Mutating a minibinder against an archaeal THUMP domain

The target is the THUMP domain of a probable tRNA sulfurtransferase from Saccharolobus islandicus.

Target sequence: NKNIEELSKVFGIASFSPVMSIKSYNNNLEDIINKAKEVFAEIVKGKIFSVRAKRIGSHNFTSLDVQRKVGEALYPFSRGVNLENPEVEVFIEIRNDVAYFYYKI

Starting binder sequence: MTLKEFLKEQAEIILEFIANDPEFDLEEDLGIFAELAPTKDGAKARFEAKKPSKAVKRLAKLFDELVKDLAEFLKENPEEFKPDEVLLFKIN

Here is the predicted structure of the unmutated complex.
């Protein structure tokens, strides 16, 4: 257990989530936003958070669109956004028709 | 045991495996994207790496074992099947 905690603290280039990544088949931005609210609303409740998105494939929206719209949707549940020092980092990775939703605290 | 709890245990196994491998260089740009997921017929794993060193290949082989463990867990606990609960593991 202690080795696991130390590994999580010392590597800044690796991400690992003991929390489930919930994936959903998505063809549009609205579906991604709605799923993000379902997954993350309770997690960001009362917390300062950030959103980062990454896309692989061809889509009719950008990674910035995802970040902005998800941030707007989650903001009412939260204590605010801070990109440099969040209490919760929200991540959305979109690979073709599949989106992965995960976070890091 | 829930599916989420089981997958958390698998995550701990992965971290311990990496921590005990002296050839695993976390400062290198490894580009690892890996997934362990339930399916209707059992389980599947996905493992991608930008630089597949010997250490990275050992990690990929661990995922082959973990997918068998997940499939067995779901066979013994079919009520825990949830198709959108997965283990995602990344190293950039």
């Amino acid at each position: 257990n202690k080795n696991i905690e130390e590994l999580s603290k010392v590597f800044g280039i690796a991400s690992f989530s003991p929390v489930m990544s919930i994936k959903s088949y998505n063809n549009n931005l609205e579906d991604i936003i709605n799923k993000a609210k379902e997954v993350f609303a309770e997690i960001v409740k009362g917390k300062i958070f950030s959103v980062r998105a990454k896309r692989i494939g061809s889509h009719n929206f950008t990674s910035l669109d995802v970040q902005r719209k998800v941030g707007e949707a989650l903001y009412p549940f939260s204590r605010g956004v801070n990109l440099e020092n969040p209490e919760v980092e929200v991540f959305i990775e979109i690979r073709n028709d599949v989106a992965y939703f995960y976070y890091k605290i | 045991m829930t599916l989420k709890e089981f997958l958390k245990e698998q995550a701990e196994i992965i971290l311990e495996f990496i921590a005990n491998d002296p050839e695993f260089d976390l400062e290198e740009d490894l580009g690892i994207f890996a997934e362990l997921a339930p399916t209707k017929d059992g389980a599947k794993a996905r493992f991608e790496a930008k630089k597949p060193s010997k250490a990275v290949k050992r990690l990929a082989k661990l995922f082959d074992e973990l997918v068998k463990d997940l499939a067995e867990f779901l066979k013994e606990n079919p009520e825990e099947f949830k198709p959108d609960e997965v283990l995602l593991f990344k190293i950039n």

Every structure and binding outcome here is predicted by computation, and none is measured.

1. The first trial makes L15V + V86F, in binder helix 1 and strand 3. The starting design is the running best and has no reliable placement on the target, so the old contacts are unknown. Once these mutations are made, the binder is predicted to grip the target more loosely than the running best does. The mutant cannot be placed either, leaving no contacts to explain the result.

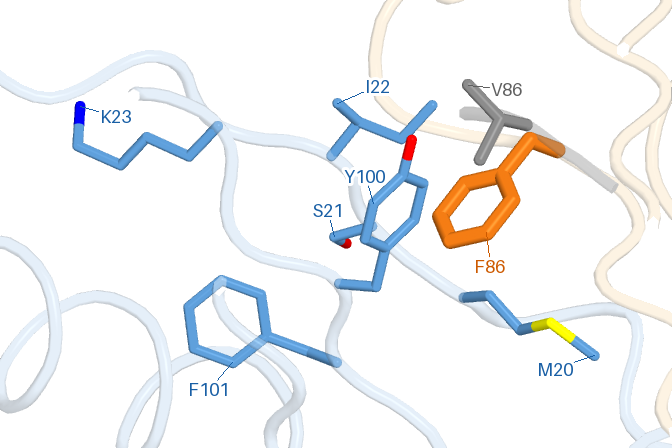
V86F, with the old side chain gray, the new one orange, and target residues including M20, S21 and Y100 blue. Dashes in these pictures mark polar contacts in a single prediction; the text counts only contacts that most of the models share.

2. F33I + E35Y alters two residues of binder strand 1, neither with known partners. With the pair in place, predicted binding is weaker than for the running best. An aromatic ring moves along the strand and a negative charge goes, but the binding mode stays unresolved, as does the cause.

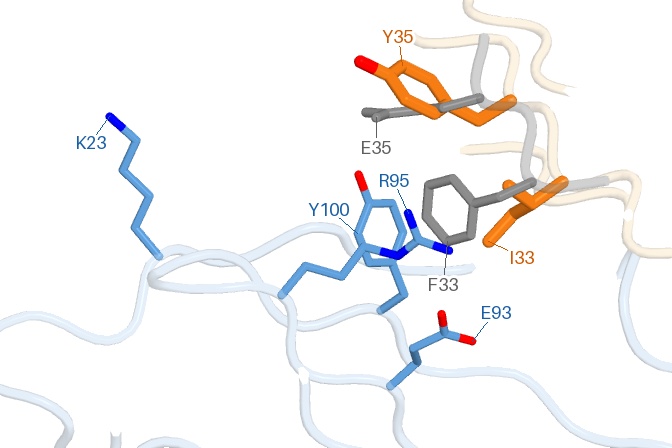
F33I + E35Y with target K23, E93, R95 and Y100.

3. E72K + K90S reverses a charge in binder helix 2 and removes one from strand 3, again with no contacts to start from. For modelled binding, the pair is probably detrimental. No trustworthy complex emerges to suggest why, and the starting design stays.

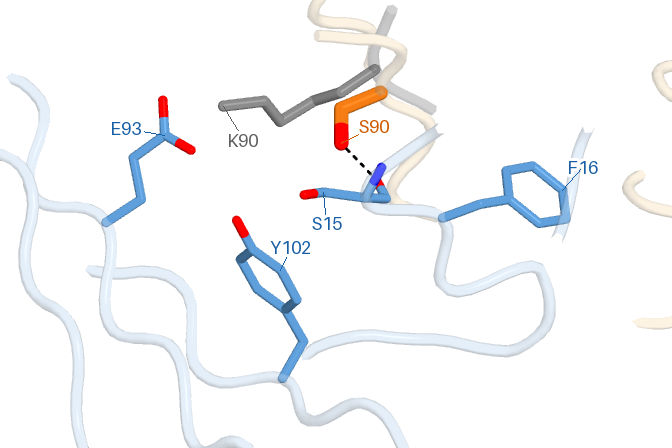
K90S with target S15, F16, E93 and Y102.

4. Change: E85L + K90I, replacing two charged residues of binder strand 3 whose contacts are undefined. Predicted effect on the binder's hold: tighter. The binder now has a defined position, with I90 against target Y102 and L85 grazing target M20, S21 and I22. Nonpolar packing on the tyrosine ring is a plausible reason, though neither mutation is tested alone. Both enter the running best.

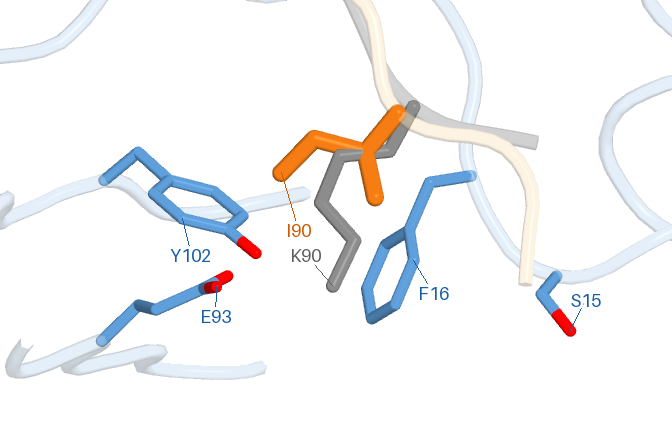
K90I with target S15, F16, E93 and Y102.

5. I14F + L15I + L85H spans binder helix 1 and strand 3. I14 rests on target P18, L15 on target L7, F11 and P18, and L85 brushes target M20, S21 and I22. Once these mutations are made, the binder is expected to grip far more loosely than the running best does. It no longer docks convincingly. The reshaped helix face may fit poorly over target P18, but the histidine could also contribute.

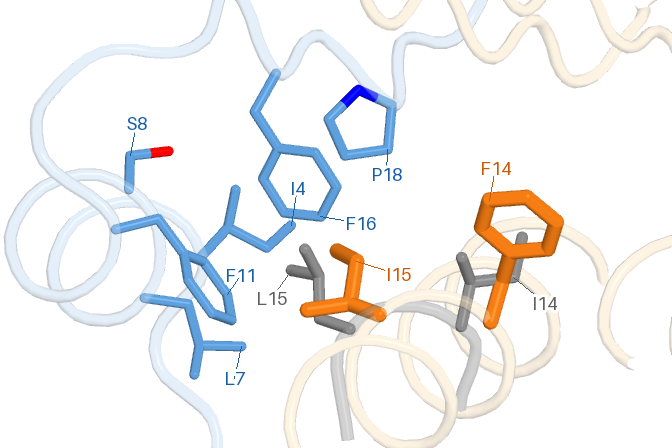
I14F + L15I with target residues including L7, F11 and P18.

6. L26E + L85F replaces a binder loop leucine lying against target F11 and the strand 3 leucine that skims target M20, S21 and I22. With both in place, computed binding is weaker than for the running best. The binder shifts: E26 only brushes target F11, while F85 meets target F16 and P18. Binder L15 and F89 leave target F11, and binder V86 leaves target Y100. A carboxylate likely suits the nonpolar patch poorly, and the added ring may encourage the shift.

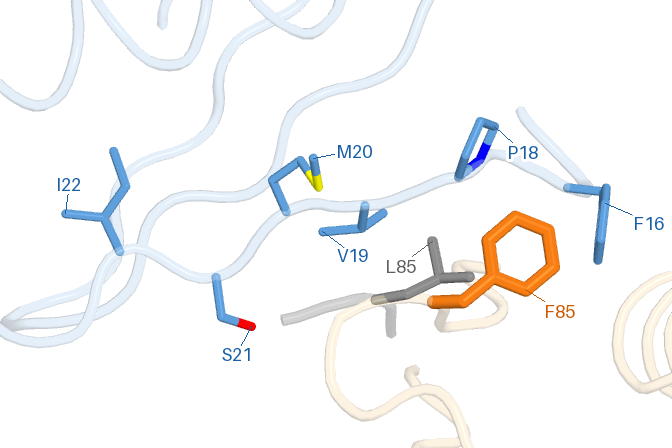
L85F with target residues including F16, P18 and M20.

7. The next mutations are L7Y + K8E + E72K. In binder helix 1, L7 sits against target M20 and K8 just reaches it, while E72 in helix 2 has no consistent partner. For predicted binding, the combination is beneficial, and it becomes the running best. Y7 and E8 both pack against target M20, and K72 stays unengaged. Binder L26 gains target L7, while binder I18 loses target F11. Fuller coverage of the methionine may explain the gain, but the three mutations share the credit.

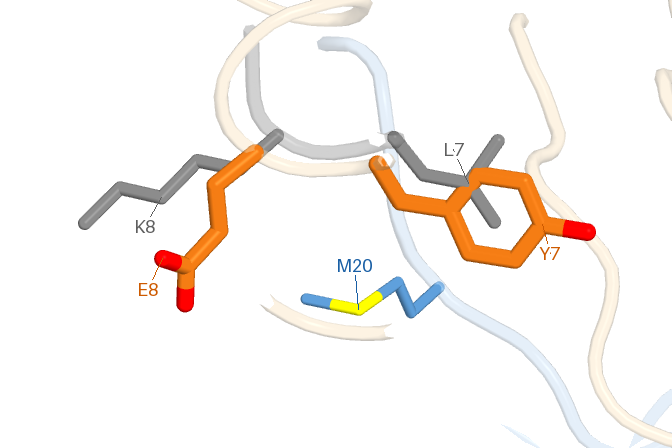
L7Y + K8E with target M20.

8. Change: L87A + I90S in binder strand 3, where L87 covers target V19 and M20 and I90 leans on target Y102. Modelled effect on the hold: far looser. A87 scarcely reaches target V19, and S90 only skims target G12 through S15. Shrinking both side chains probably removes important hydrophobic packing. A new salt bridge from binder D84 to target K35 and a backbone hydrogen bond from binder L88 to target S15 do not compensate.

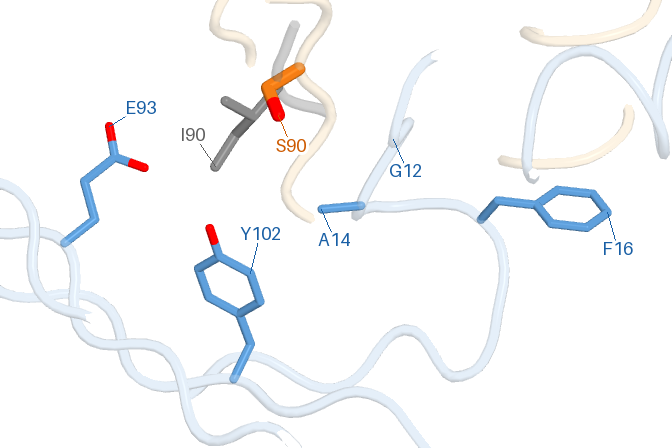
I90S with target residues including G12, A14 and Y102.

9. A19L + A45Y + I90V touches binder helix 1, strand 2 and strand 3. A19 shares a backbone hydrogen bond with target K2, A45 has no lasting contact, and I90 meets target Y102. Once these are made, the predicted grip is looser than that of the running best. L19 reaches target F11, Y45 finds no partner, and V90 only grazes target Y102 and S15 through S17. Binder I18 and L26 also lose target L7. Valine may be too short to replace isoleucine here.

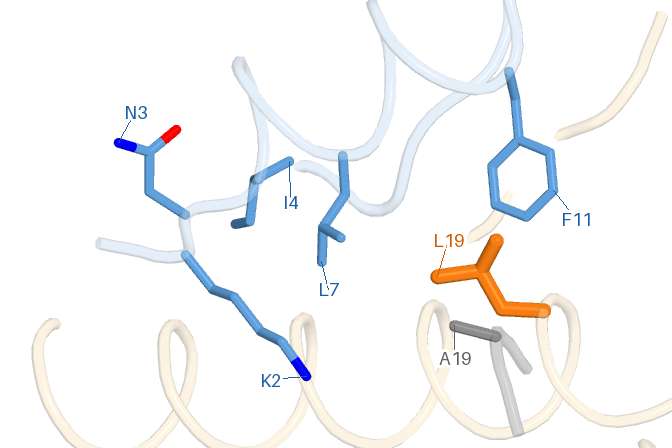
A19L with target residues including K2, L7 and F11.

10. Y7K + A19Y + D84Y replaces three contacting residues. In binder helix 1, Y7 covers target M20 and A19 bonds to the backbone of target K2. Binder loop residue D84 lies on target I22 and pairs its backbone with that of target K23. With all three in place, binding is predicted to be much weaker than for the running best. No dependable complex remains, so the cause is uncertain; charge beside the methionine or bulk at either backbone contact could be responsible.

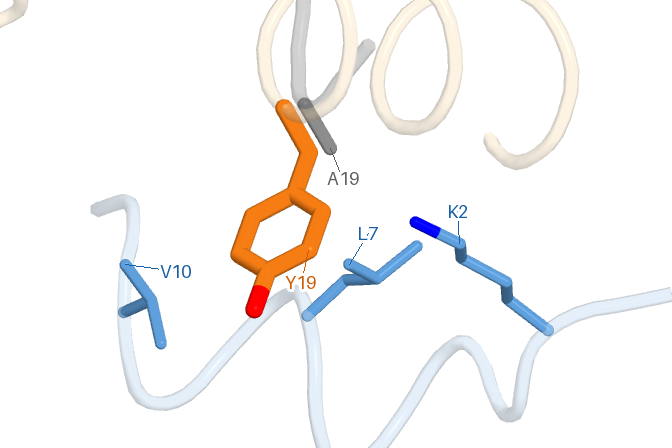
A19Y with target K2, L7 and V10, the old binder overlaid on the new pose.

11. I13E + L85E + I90K alters binder helix 1 residue I13, which has no stable contact, and restores two starting residues in strand 3. There L85 lightly touches target M20, S21 and I22, and I90 rests on target Y102. For computed binding, the set is detrimental. The binder moves, with E13 unengaged and E85 against target M20. K90 meets target F16 and forms a salt bridge with target E93, but sits near target K54. That repulsion and the lost tyrosine contact may outweigh the salt bridge.

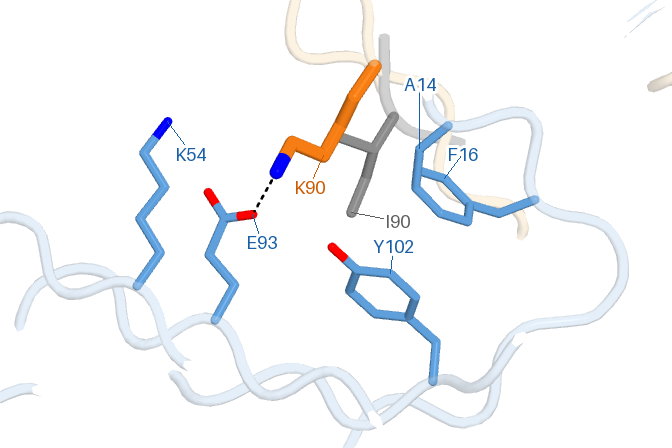
I90K with target residues including F16, K54, E93 and Y102.

12. Change: A19E + I90V, at the binder's helix 1 backbone bond to target K2 and its strand 3 contact with target Y102. Expected effect on the hold: looser. E19 lies against target N1 and hydrogen-bonds to the backbone of target N1 and K2, while V90 makes only glancing contacts, including target Y102. Binder I18 and L26 again lose target L7. The resemblance to trial 9 casts suspicion on valine, although binder position 19 changes both times.

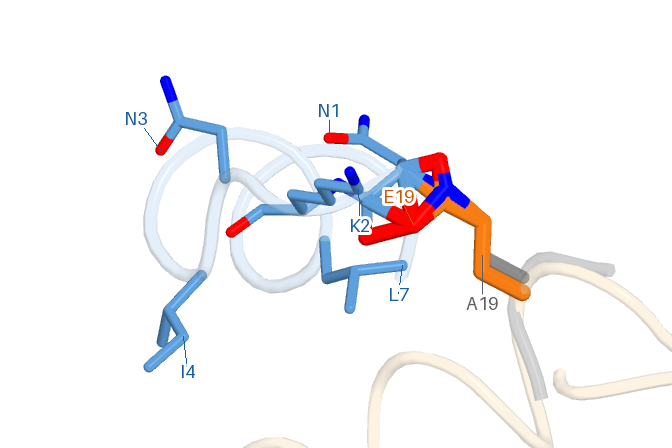
A19E with target residues including N1, K2 and L7.

13. K44D + D84L replaces a binder strand 2 lysine close to the like-charged target K23, and the loop aspartate that contacts target I22 and the backbone of target K23. Once the pair is made, the binder is predicted to grip far more loosely than the running best does. Its placement becomes unreliable. Reversing the charge might be expected to ease repulsion, so a disturbed loop is a reasonable guess, but the two effects cannot be separated.

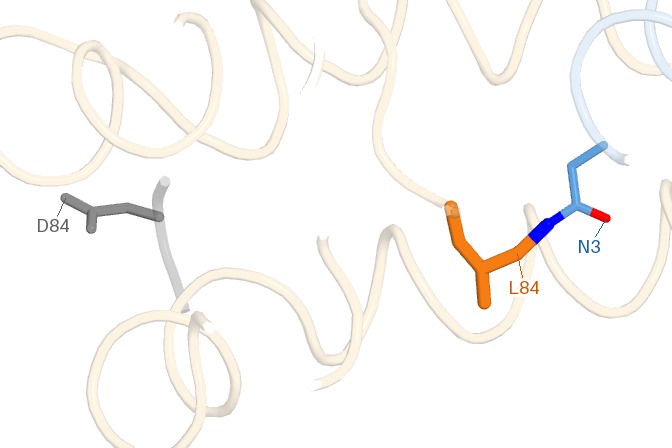
D84L with target N3, the old binder overlaid on the new pose.

14. A11W + E35D alters binder helix 1 and strand 1. A11 sits on target P18, while E35 lies against target K23 and Y100, forming a salt bridge with the first and a hydrogen bond with the second. With both in place, modelled binding is far weaker than for the running best. The binder repositions, W11 meets target I13 and S17, and D35 keeps target Y100 but loses target K23. Binder D84 and V86 also lose packing contacts. Tryptophan may be too large, aspartate too short, or both.

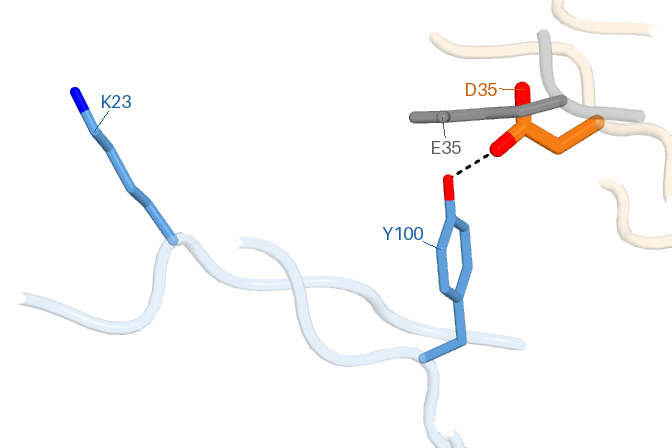
E35D with target K23 and Y100.

15. A19Q + L26V replaces the binder helix 1 alanine bonded to the backbone of target K2 and the loop leucine touching target L7, V10 and F11. For predicted binding, the pair is beneficial, and it carries forward into the running best. Q19 just brushes target N1, and V26 keeps only target L7. Binder E16, I18 and I91 lose target I4, L7 and F11, respectively. These thinner contacts do not explain the improvement.

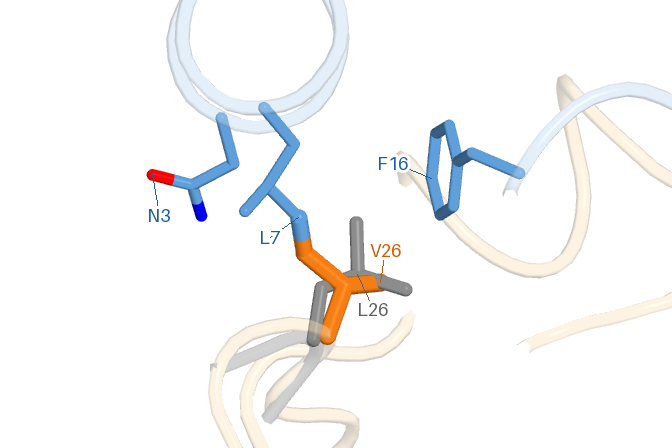
L26V with target N3, L7 and F16, the old binder overlaid on the new pose.

16. Change: L15I + L87W, where binder L15 in helix 1 rests on target P18 and L87 in strand 3 covers target V19 and M20. Computed effect on the hold: far looser. I15 instead contacts target N3, I4 and L7, and W87 lies on target P18 and V19. Binder I14 loses target P18, and binder E35 and N92 lose contacts with target K23 and K54, respectively. The bulky indole may crowd helix 1 off the proline, though L15I also features in the large loss of trial 5.

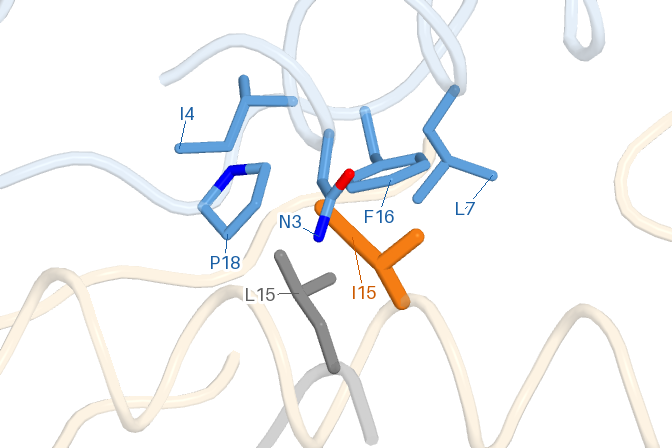
L15I with target residues including N3, I4, L7 and P18.

17. K4M + A11I + D84T involves binder helix 1, where K4 touches target M20 and A11 touches target P18, and the loop residue that contacts target I22 and K23. Once these are made, the binder is expected to grip about as tightly as the running best, which is retained. M4 keeps target M20, and I11 spreads across target I4, P18 and V19. T84 preserves the backbone bond to target K23 but leaves target I22. Binder I14 loses target P18, and binder R46 its hydrogen bond to target Y100, so gains and losses may cancel.

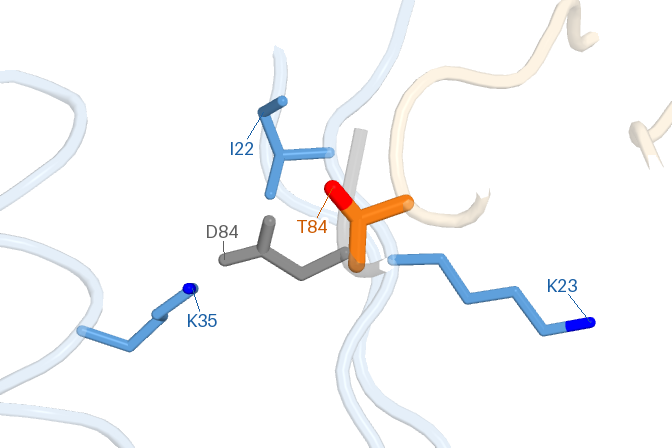
D84T with target I22, K23 and K35.

The overall best is the design from trial 15, carrying L7Y + K8E + A19Q + L26V + E72K + E85L + K90I. It is predicted to bind far better than the start, with moderate confidence in the modelled interface.

Final binder sequence: MTLKEFYEEQAEIILEFIQNDPEFDVEEDLGIFAELAPTKDGAKARFEAKKPSKAVKRLAKLFDELVKDLAKFLKENPEEFKPDLVLLFIIN

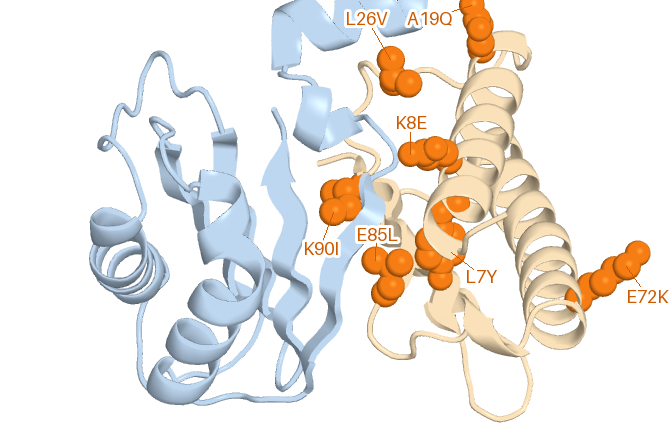
The final complex, with the target pale blue, the binder pale orange, and side chains that differ from the start as orange spheres.

The predictions favor a binder that pairs strand 3 and the preceding loop with the target's backbone: binder D84, V86, L88 and I90 hydrogen-bond to target K23, S21, V19 and F16, respectively. Medium-sized nonpolar side chains appear to suit this strand, notably leucine at binder position 87 over target V19 and M20, and isoleucine at 90 against target Y102. Binder position 84 accommodates a small polar residue, aspartate or threonine.

Alongside, the favored helix 1 surrounds target P18 with the aliphatic A11, I14 and L15, and covers target M20 with K4, Y7 and E8. Binder V26 supplies a nonpolar contact to target L7, and binder F33 lies across target E93, R95 and Y100. Polar contacts complete the interface: binder E35 reaches target K23 and Y100, binder E48 pairs with target R95, and binder N92 bonds to target K54.

The predictions disfavor designs with smaller or charged residues at binder position 90, alanine or tryptophan at 87, aromatic bulk at 11 or 14, isoleucine at 15, leucine or tyrosine at 84, an acid at 26, or a shorter acid at 35. Since every trial combines mutations, each of these single-position preferences remains an inference.